Mutations at the interface of an antibody Fv with mouse cystatin-A

The starting design was an antibody Fv modelled against cystatin-A, a cysteine protease inhibitor, from Mus musculus. All structures and binding outcomes described here were predicted rather than measured.

Target sequence: MIPGGLTEARPATAEVQEIADRVKAQLEEETNEKYEIFKAVEYKTQVVAGVNYFIKMDVGGGCFTHIKVFKDLSGKNNLELTGYQTNKTEDDELTYF

Starting design: VH: QVQLQESGPGLVKPSETLSLTCTVSGFSISKHYLHWVRQAPGKGLEWLGVILPSGNTYYNTPFTSRLTISVDTSKNQFSLKLSSVTAADTAVYYCARGGVAGMEHWGQGTLVTVSS VL: EIVLTQSPDFQSVTPKEKVTITCRASQSVYENLHWYQQKPDQSPKLLIKHATQSLSGIPSRFSGSGSGTDFTLTINSLEAEDAATYYCQQSNERPLTFGQGTKLEIK

Here is the predicted structure of the unmutated complex.
Amino acid sequence: MIPGGLTEARPATAEVQEIADRVKAQLEEETNEKYEIFKAVEYKTQVVAGVNYFIKMDVGGGCFTHIKVFKDLSGKNNLELTGYQTNKTEDDELTYF
Amino acid sequence: QVQLQESGPGLVKPSETLSLTCTVSGFSISKHYLHWVRQAPGKGLEWLGVILPSGNTYYNTPFTSRLTISVDTSKNQFSLKLSSVTAADTAVYYCARGGVAGMEHWGQGTLVTVSS
Amino acid sequence: EIVLTQSPDFQSVTPKEKVTITCRASQSVYENLHWYQQKPDQSPKLLIKHATQSLSGIPSRFSGSGSGTDFTLTINSLEAEDAATYYCQQSNERPLTFGQGTKLEIK
């Protein structure tokens, strides 16, 4: 697996929303925000020793936040928020970060 | 108000274990990335390791066999143990709280000298 | 491991001048680069995260720019209190690494 090997963007699924919800509290702490709207709209993946999820989150008010979540191979409880980019727009493309 | 404070012996003999505790207030240690960083006199900053909210630890490569980072949530403390120290381990040791980005909150640092 | 090389190592500066400090990464860190200020006998203080984002309470004269491998910290109008050592630090991958530091002194 090489850096920048992201998939094409796909519409978010219920599974992707669940991944986002599991790191929501940590993201709120990192950004000092309380998100009343927190909807995954699309995502990309990268296969490593696990899966990196790059998720575009609609956080309301025309504002978007991109988040990076690592899911390791060992089980459903092994998720790690590993990055984020705030103040994005709907048209900002998910990129590797 | 977020505060971190290092404590422990300032002098450690070679080959023994350096043991430091970081006492925190103003936040729950179980929800944050908790780092140890050191700085040899007159030198730059060296990242030692981190413990994540999950309990997972990651150590800088030279320290993987000698370093243990742990938490005691009941005391709101996390600690560093560095075994088999030498004079090269003489440094100011900092604990720090961060997230997925930089480390926003630092302790004041404590000097540990390794000397006979 | 990602090596960060700062330039210059040392700079003697006059108040009110514009100062730039660069940080070059040995491989892309995207925007995962952060800047710290450390005054003598004090702990480091985070100034800029994610290459460009100033922390609350940081004077507006401090700004960061860059992405990928080349990053700059700018002090637009230096004040005497800005005499310190400045470090860049990457969080793109573990181990986390710091640059070697840039020491600013007042002339």

Binder residues are marked HC (heavy chain) or LC (light chain) and numbered sequentially along each chain. HC Val100, in CDR-H3, lay against target Glu30 and the Leu81–Tyr84 strand, its backbone hydrogen-bonded to Glu30. HC His32 hydrogen-bonded to target Glu29, and HC Tyr33 linked target Gln26 to the Leu81 backbone. Target Glu80 rested against HC Leu52 and formed a salt bridge with LC Arg94. LC Tyr30 met target Tyr96 and Phe97, LC Glu31 hydrogen-bonded to target Gln85, and LC His50 contacted target Tyr84. This design served as the first lead.

1. With HC Val100→Ile and LC Glu31→Asn, the Fv was predicted to rank alongside the starting design, which was retained. Isoleucine reproduced valine's contacts, while asparagine lost the hydrogen bond to target Gln85. HC Tyr33 gained one to target Glu80.

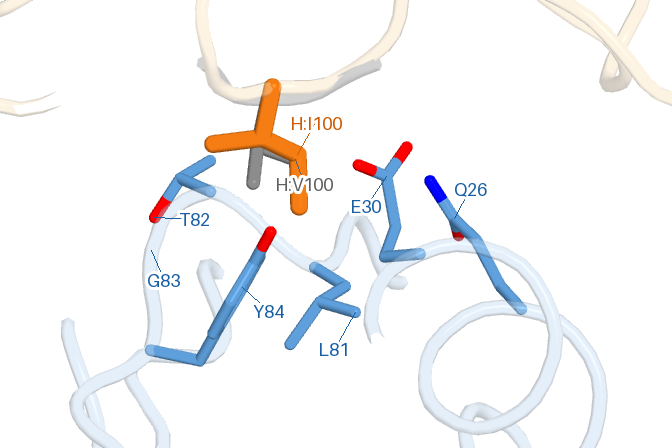
HC Val100→Ile, with the old side chain gray, the new one orange and target residues, including Glu30 and Leu81–Tyr84, blue. Only one of the repeated predictions is pictured each time, with dashes for its possible hydrogen bonds; the text counts only contacts that most of the models share.

2. As a variant of the current lead, HC Tyr33→Thr was probably a weaker binder in the prediction. The hydrogen bonds to target Gln26 and the Leu81 backbone disappeared, presumably because threonine was too short. LC Tyr30 also lost its aromatic partners, although new heavy-chain contacts formed elsewhere.

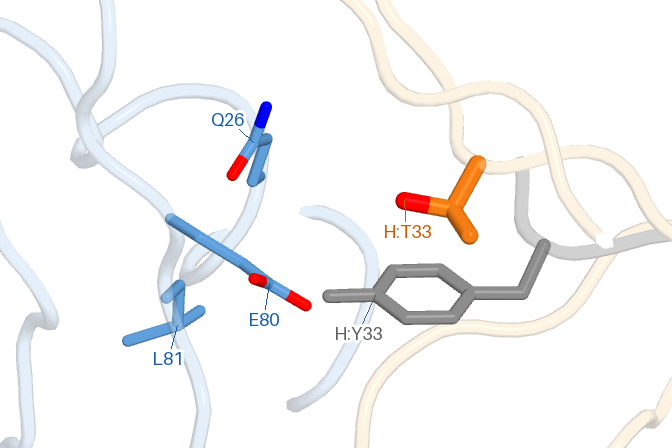
HC Tyr33→Thr beside target Gln26, Glu80 and Leu81.

3. Together, HC Asn56→Gly, HC Val100→Ile and LC Arg94→Leu were predicted to impair binding severely. The Fv could not be placed reliably, so its contacts were unknown. Removing the charge that paired with target Glu80 was a plausible cause, but was not isolated here.

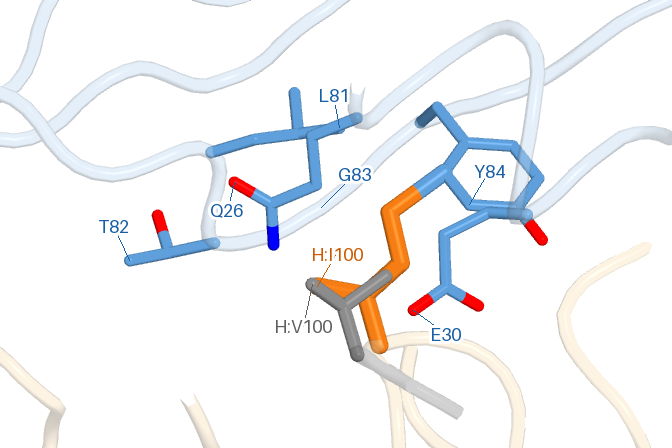
HC Val100→Ile with target Glu30 and Leu81–Tyr84.

4. With HC Asn56→Ser and HC Glu104→Ser, predicted binding stayed level with the current lead. Neither position held a stable target contact before or after. HC Lys31 settled against target Glu29, while LC His50 left target Tyr84.

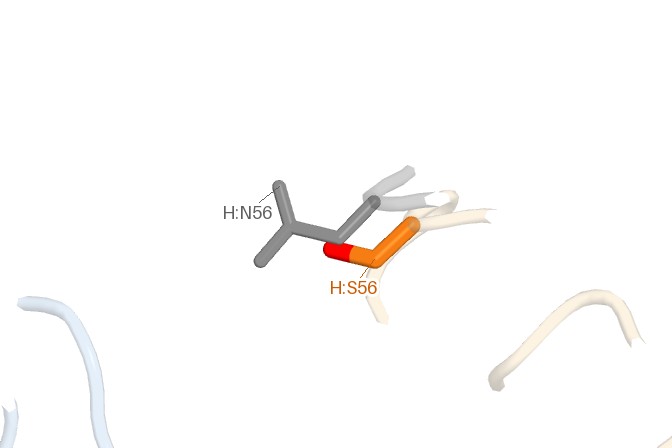
HC Asn56→Ser, with no target residue near enough to draw.

5. The mutant combining HC His32→Tyr, HC Glu104→Ser and LC Asn32→Lys was modelled as about equally effective. Tyrosine preserved histidine's contacts with target Glu29, which gained a salt bridge to HC Lys31, and serine made no steady contact. Where asparagine had grazed target Phe97, the new lysine packed against it and hydrogen-bonded to its backbone. Repulsion from nearby target Lys68 may have offset these gains.

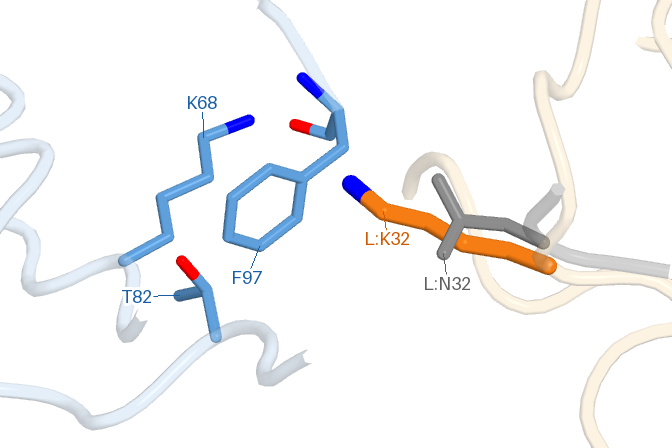
LC Asn32→Lys among target Lys68, Thr82 and Phe97.

6. LC Glu31→Thr made no appreciable difference to predicted binding, leaving the starting design in the lead. The hydrogen bond to target Gln85 gave way to a glancing contact, suggesting, as in mutant 1, that it was dispensable or readily compensated.

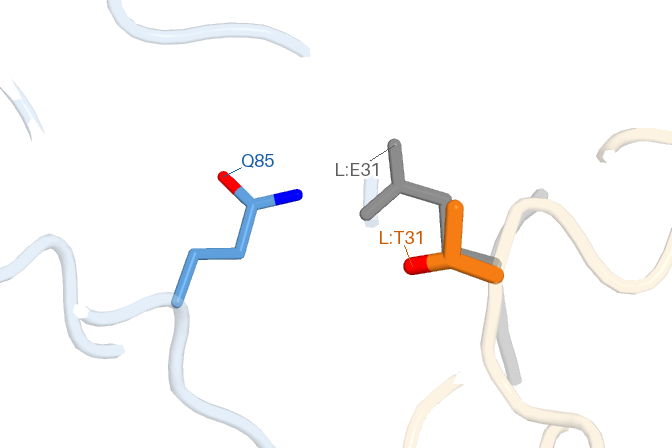
LC Glu31→Thr near target Gln85.

7. With HC His32→Tyr and LC Asn92→Leu, the Fv ranked above the current lead in predicted binding, and both mutations were carried forward. Tyrosine, like histidine, hydrogen-bonded to and lay against target Glu29, while LC position 92 had no stable contact in either form. The contacts did not explain the gain, and neither mutation could be credited alone.

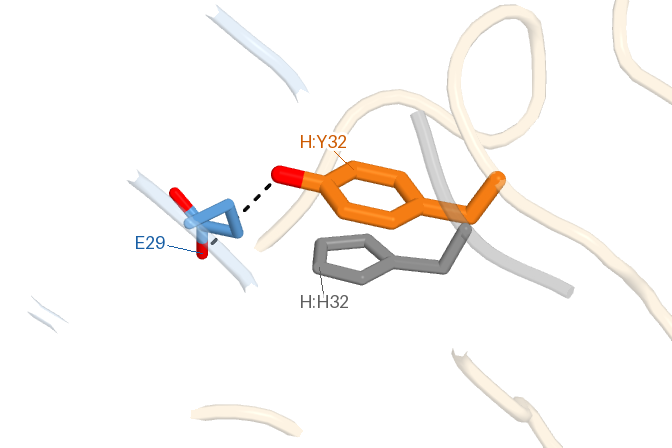
HC His32→Tyr next to target Glu29.

8. As a variant of the new lead, LC Arg94→Phe was computed to be a weaker binder. The uncharged ring lost the salt bridge to target Glu80 and found no steady partner. HC Ser54, Asn56 and Tyr58 gained hydrogen bonds to that glutamate, but these neutral donors apparently could not replace the positive charge.

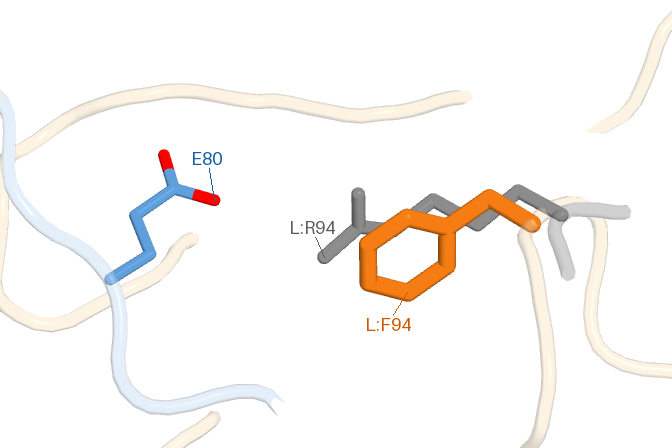
LC Arg94→Phe with target Glu80.

9. HC Val100→Ile alone left predicted binding essentially unchanged and was not kept. Isoleucine retained the backbone hydrogen bond to target Glu30 and the same packing partners, so its extra carbon seemed tolerated without benefit.

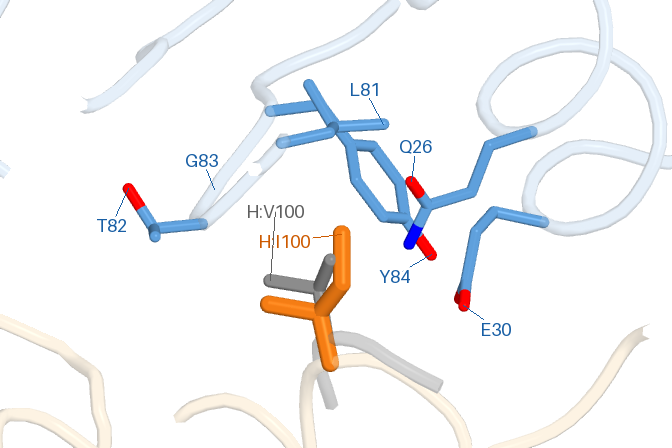
HC Val100→Ile beside target Glu30 and Leu81–Tyr84.

10. With HC Ile29→Val, HC Tyr33→Arg and HC Ala101→Tyr, the Fv was predicted to outrank the current lead, and replaced it. Arginine kept the bond to the target Leu81 backbone, added one to Gln26, and turned a hydrogen bond with Glu80 into a salt bridge. Whereas alanine had only brushed target Glu30, the new tyrosine lay over Gly83 and Tyr84 and hydrogen-bonded to the Tyr84 backbone. HC position 29 remained out of contact. Both charge pairing and broader coverage of the strand could have contributed.

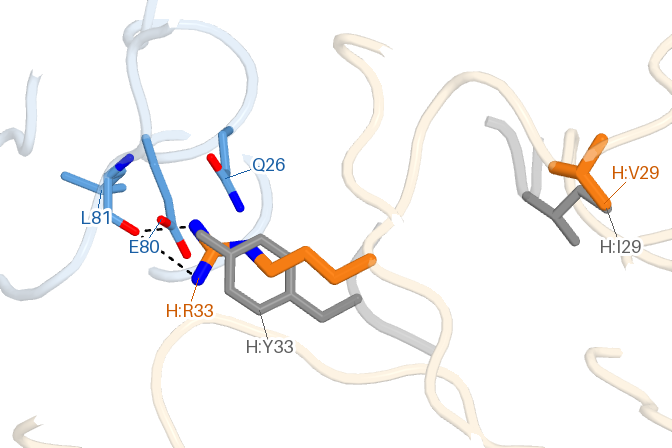
HC Tyr33→Arg and Ile29→Val with target Gln26, Glu80 and Leu81.

11. The mutant bearing HC Tyr32→His, HC Arg33→Tyr and HC Tyr101→Ser was modelled as a far weaker binder than the current lead. Histidine scarcely reached target Glu29, and tyrosine could not sustain the salt bridge to target Glu80. Serine hydrogen-bonded to target Tyr84 but lacked the ring's packing. The penalty could not be apportioned among these losses.

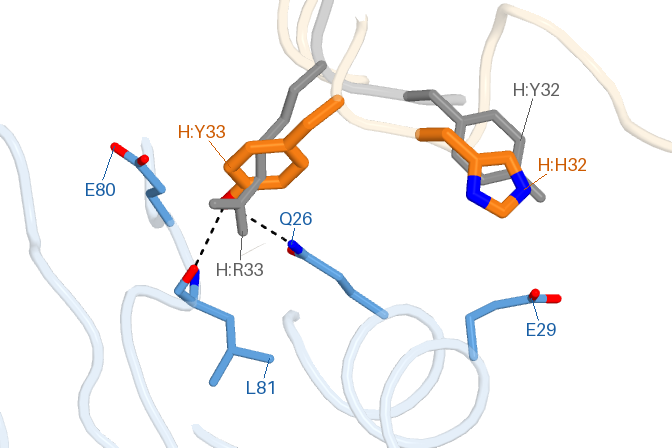
HC Arg33→Tyr and Tyr32→His with target Gln26, Glu29, Glu80 and Leu81.

12. HC Leu52→Asn, HC Asn56→Tyr and LC Arg94→His jointly impaired predicted binding. At HC position 56, asparagine had engaged target Asn78, whereas tyrosine spread across Asp72, Ser74 and Asn78 and hydrogen-bonded to Asp72. However, the other two positions gave up their packing and salt bridge with target Glu80, which probably outweighed the wider loop contact.

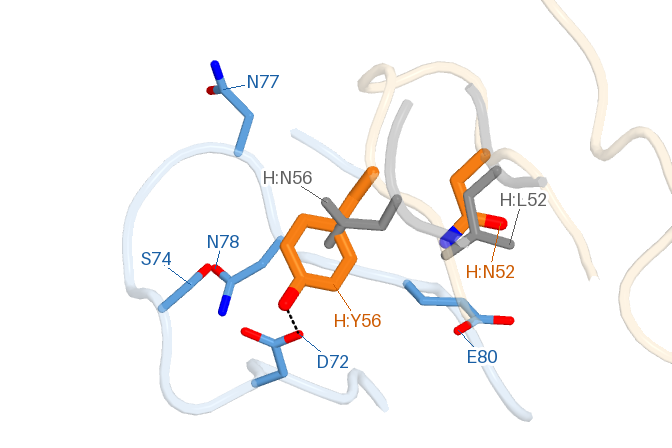
HC Asn56→Tyr and Leu52→Asn near target Asp72, Ser74, Asn78 and Glu80.

13. With HC Tyr101→Ile, predicted binding fell far below that of the current lead. Isoleucine made no lasting contact, forfeiting both the packing against target Gly83 and Tyr84 and the backbone hydrogen bond. This single mutation suggested that hydrophobicity was insufficient: a flat ring may fit the surface left open by glycine better than a branched chain does.

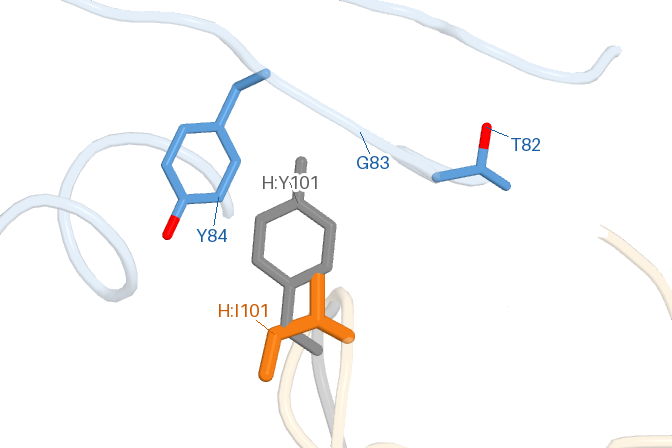
HC Tyr101→Ile beside target Thr82, Gly83 and Tyr84.

14. As a variant of the current lead, HC Arg97→Glu was predicted to be a stronger binder and was adopted. Arginine had only grazed target Glu29, and glutamate made no stable contact. HC Lys31 gained a salt bridge to target Glu29, while HC Arg33 lost its bond to target Gln26. The benefit may have been indirect, although the same bridge had appeared in mutant 5 without a net gain.

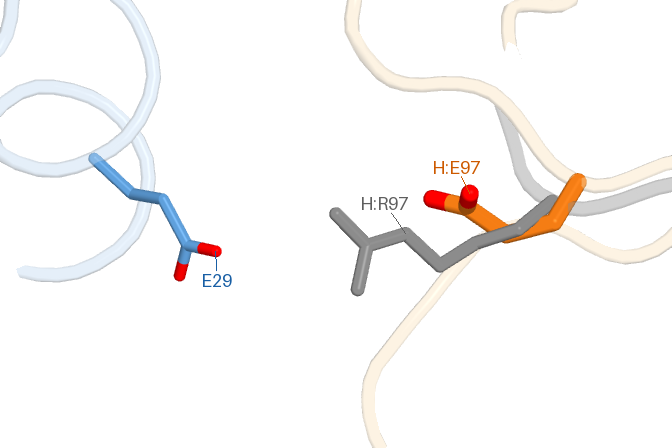
HC Arg97→Glu near target Glu29.

15. HC Arg33→Tyr with HC Tyr101→Ser greatly impaired predicted binding, and no reliable arrangement of the complex emerged. As in mutant 11, the side chains removed had supplied a salt bridge to target Glu80 and packing on target Gly83 and Tyr84. Retaining HC Tyr32 apparently could not compensate.

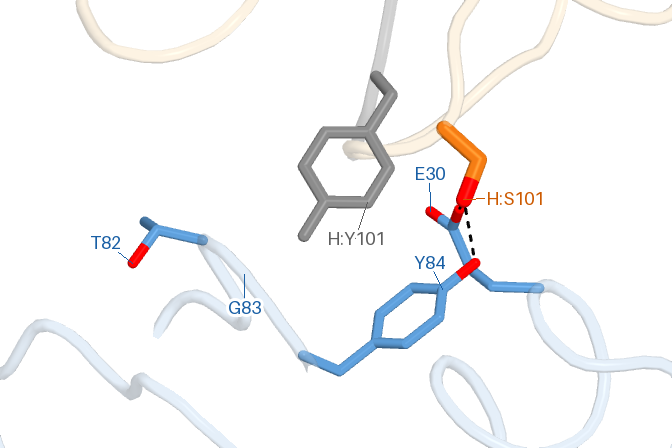
HC Tyr101→Ser with target Glu30 and Thr82–Tyr84.

The best design overall was mutant 14, carrying HC Ile29→Val, His32→Tyr, Tyr33→Arg, Arg97→Glu and Ala101→Tyr, together with LC Asn92→Leu. It was predicted to bind far better than the starting design, with moderate confidence in the modelled interface.

Final design: VH: QVQLQESGPGLVKPSETLSLTCTVSGFSVSKYRLHWVRQAPGKGLEWLGVILPSGNTYYNTPFTSRLTISVDTSKNQFSLKLSSVTAADTAVYYCAEGGVYGMEHWGQGTLVTVSS VL: EIVLTQSPDFQSVTPKEKVTITCRASQSVYENLHWYQQKPDQSPKLLIKHATQSLSGIPSRFSGSGSGTDFTLTINSLEAEDAATYYCQQSLERPLTFGQGTKLEIK

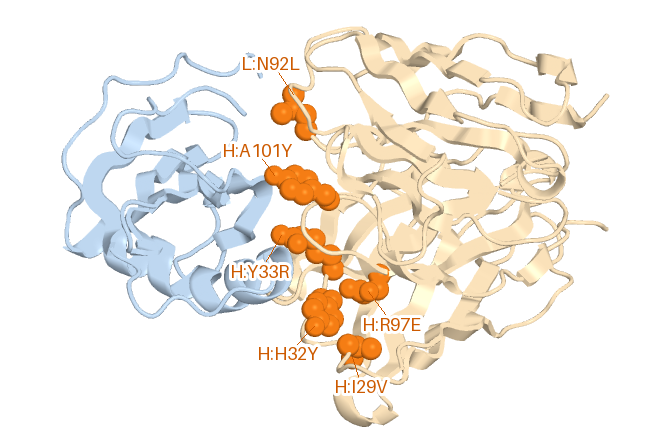
The final complex, with the target pale blue, the binder pale orange and side chains differing from the start as orange spheres.

Taken together, the predictions favored a binder that met target Glu80 with positive charge, from HC Arg33 and LC Arg94, with HC Leu52 packed alongside. They also favored covering the target's Leu81–Tyr84 strand with valine or isoleucine at HC position 100 and tyrosine at HC position 101. Around this core, HC Lys31 and Tyr32 engaged target Glu29, HC Asn56 and Tyr58 hydrogen-bonded to target Asn78 and Asp72, and LC Tyr30 met target Tyr96 and Phe97. Positive charge was not preferred everywhere, since glutamate outranked arginine at HC position 97. The changes to avoid, on these predictions, were removing the charge of LC Arg94, placing a short side chain such as threonine at HC position 33, and exchanging the ring of HC Tyr101 for a branched aliphatic or, probably, a small polar side chain.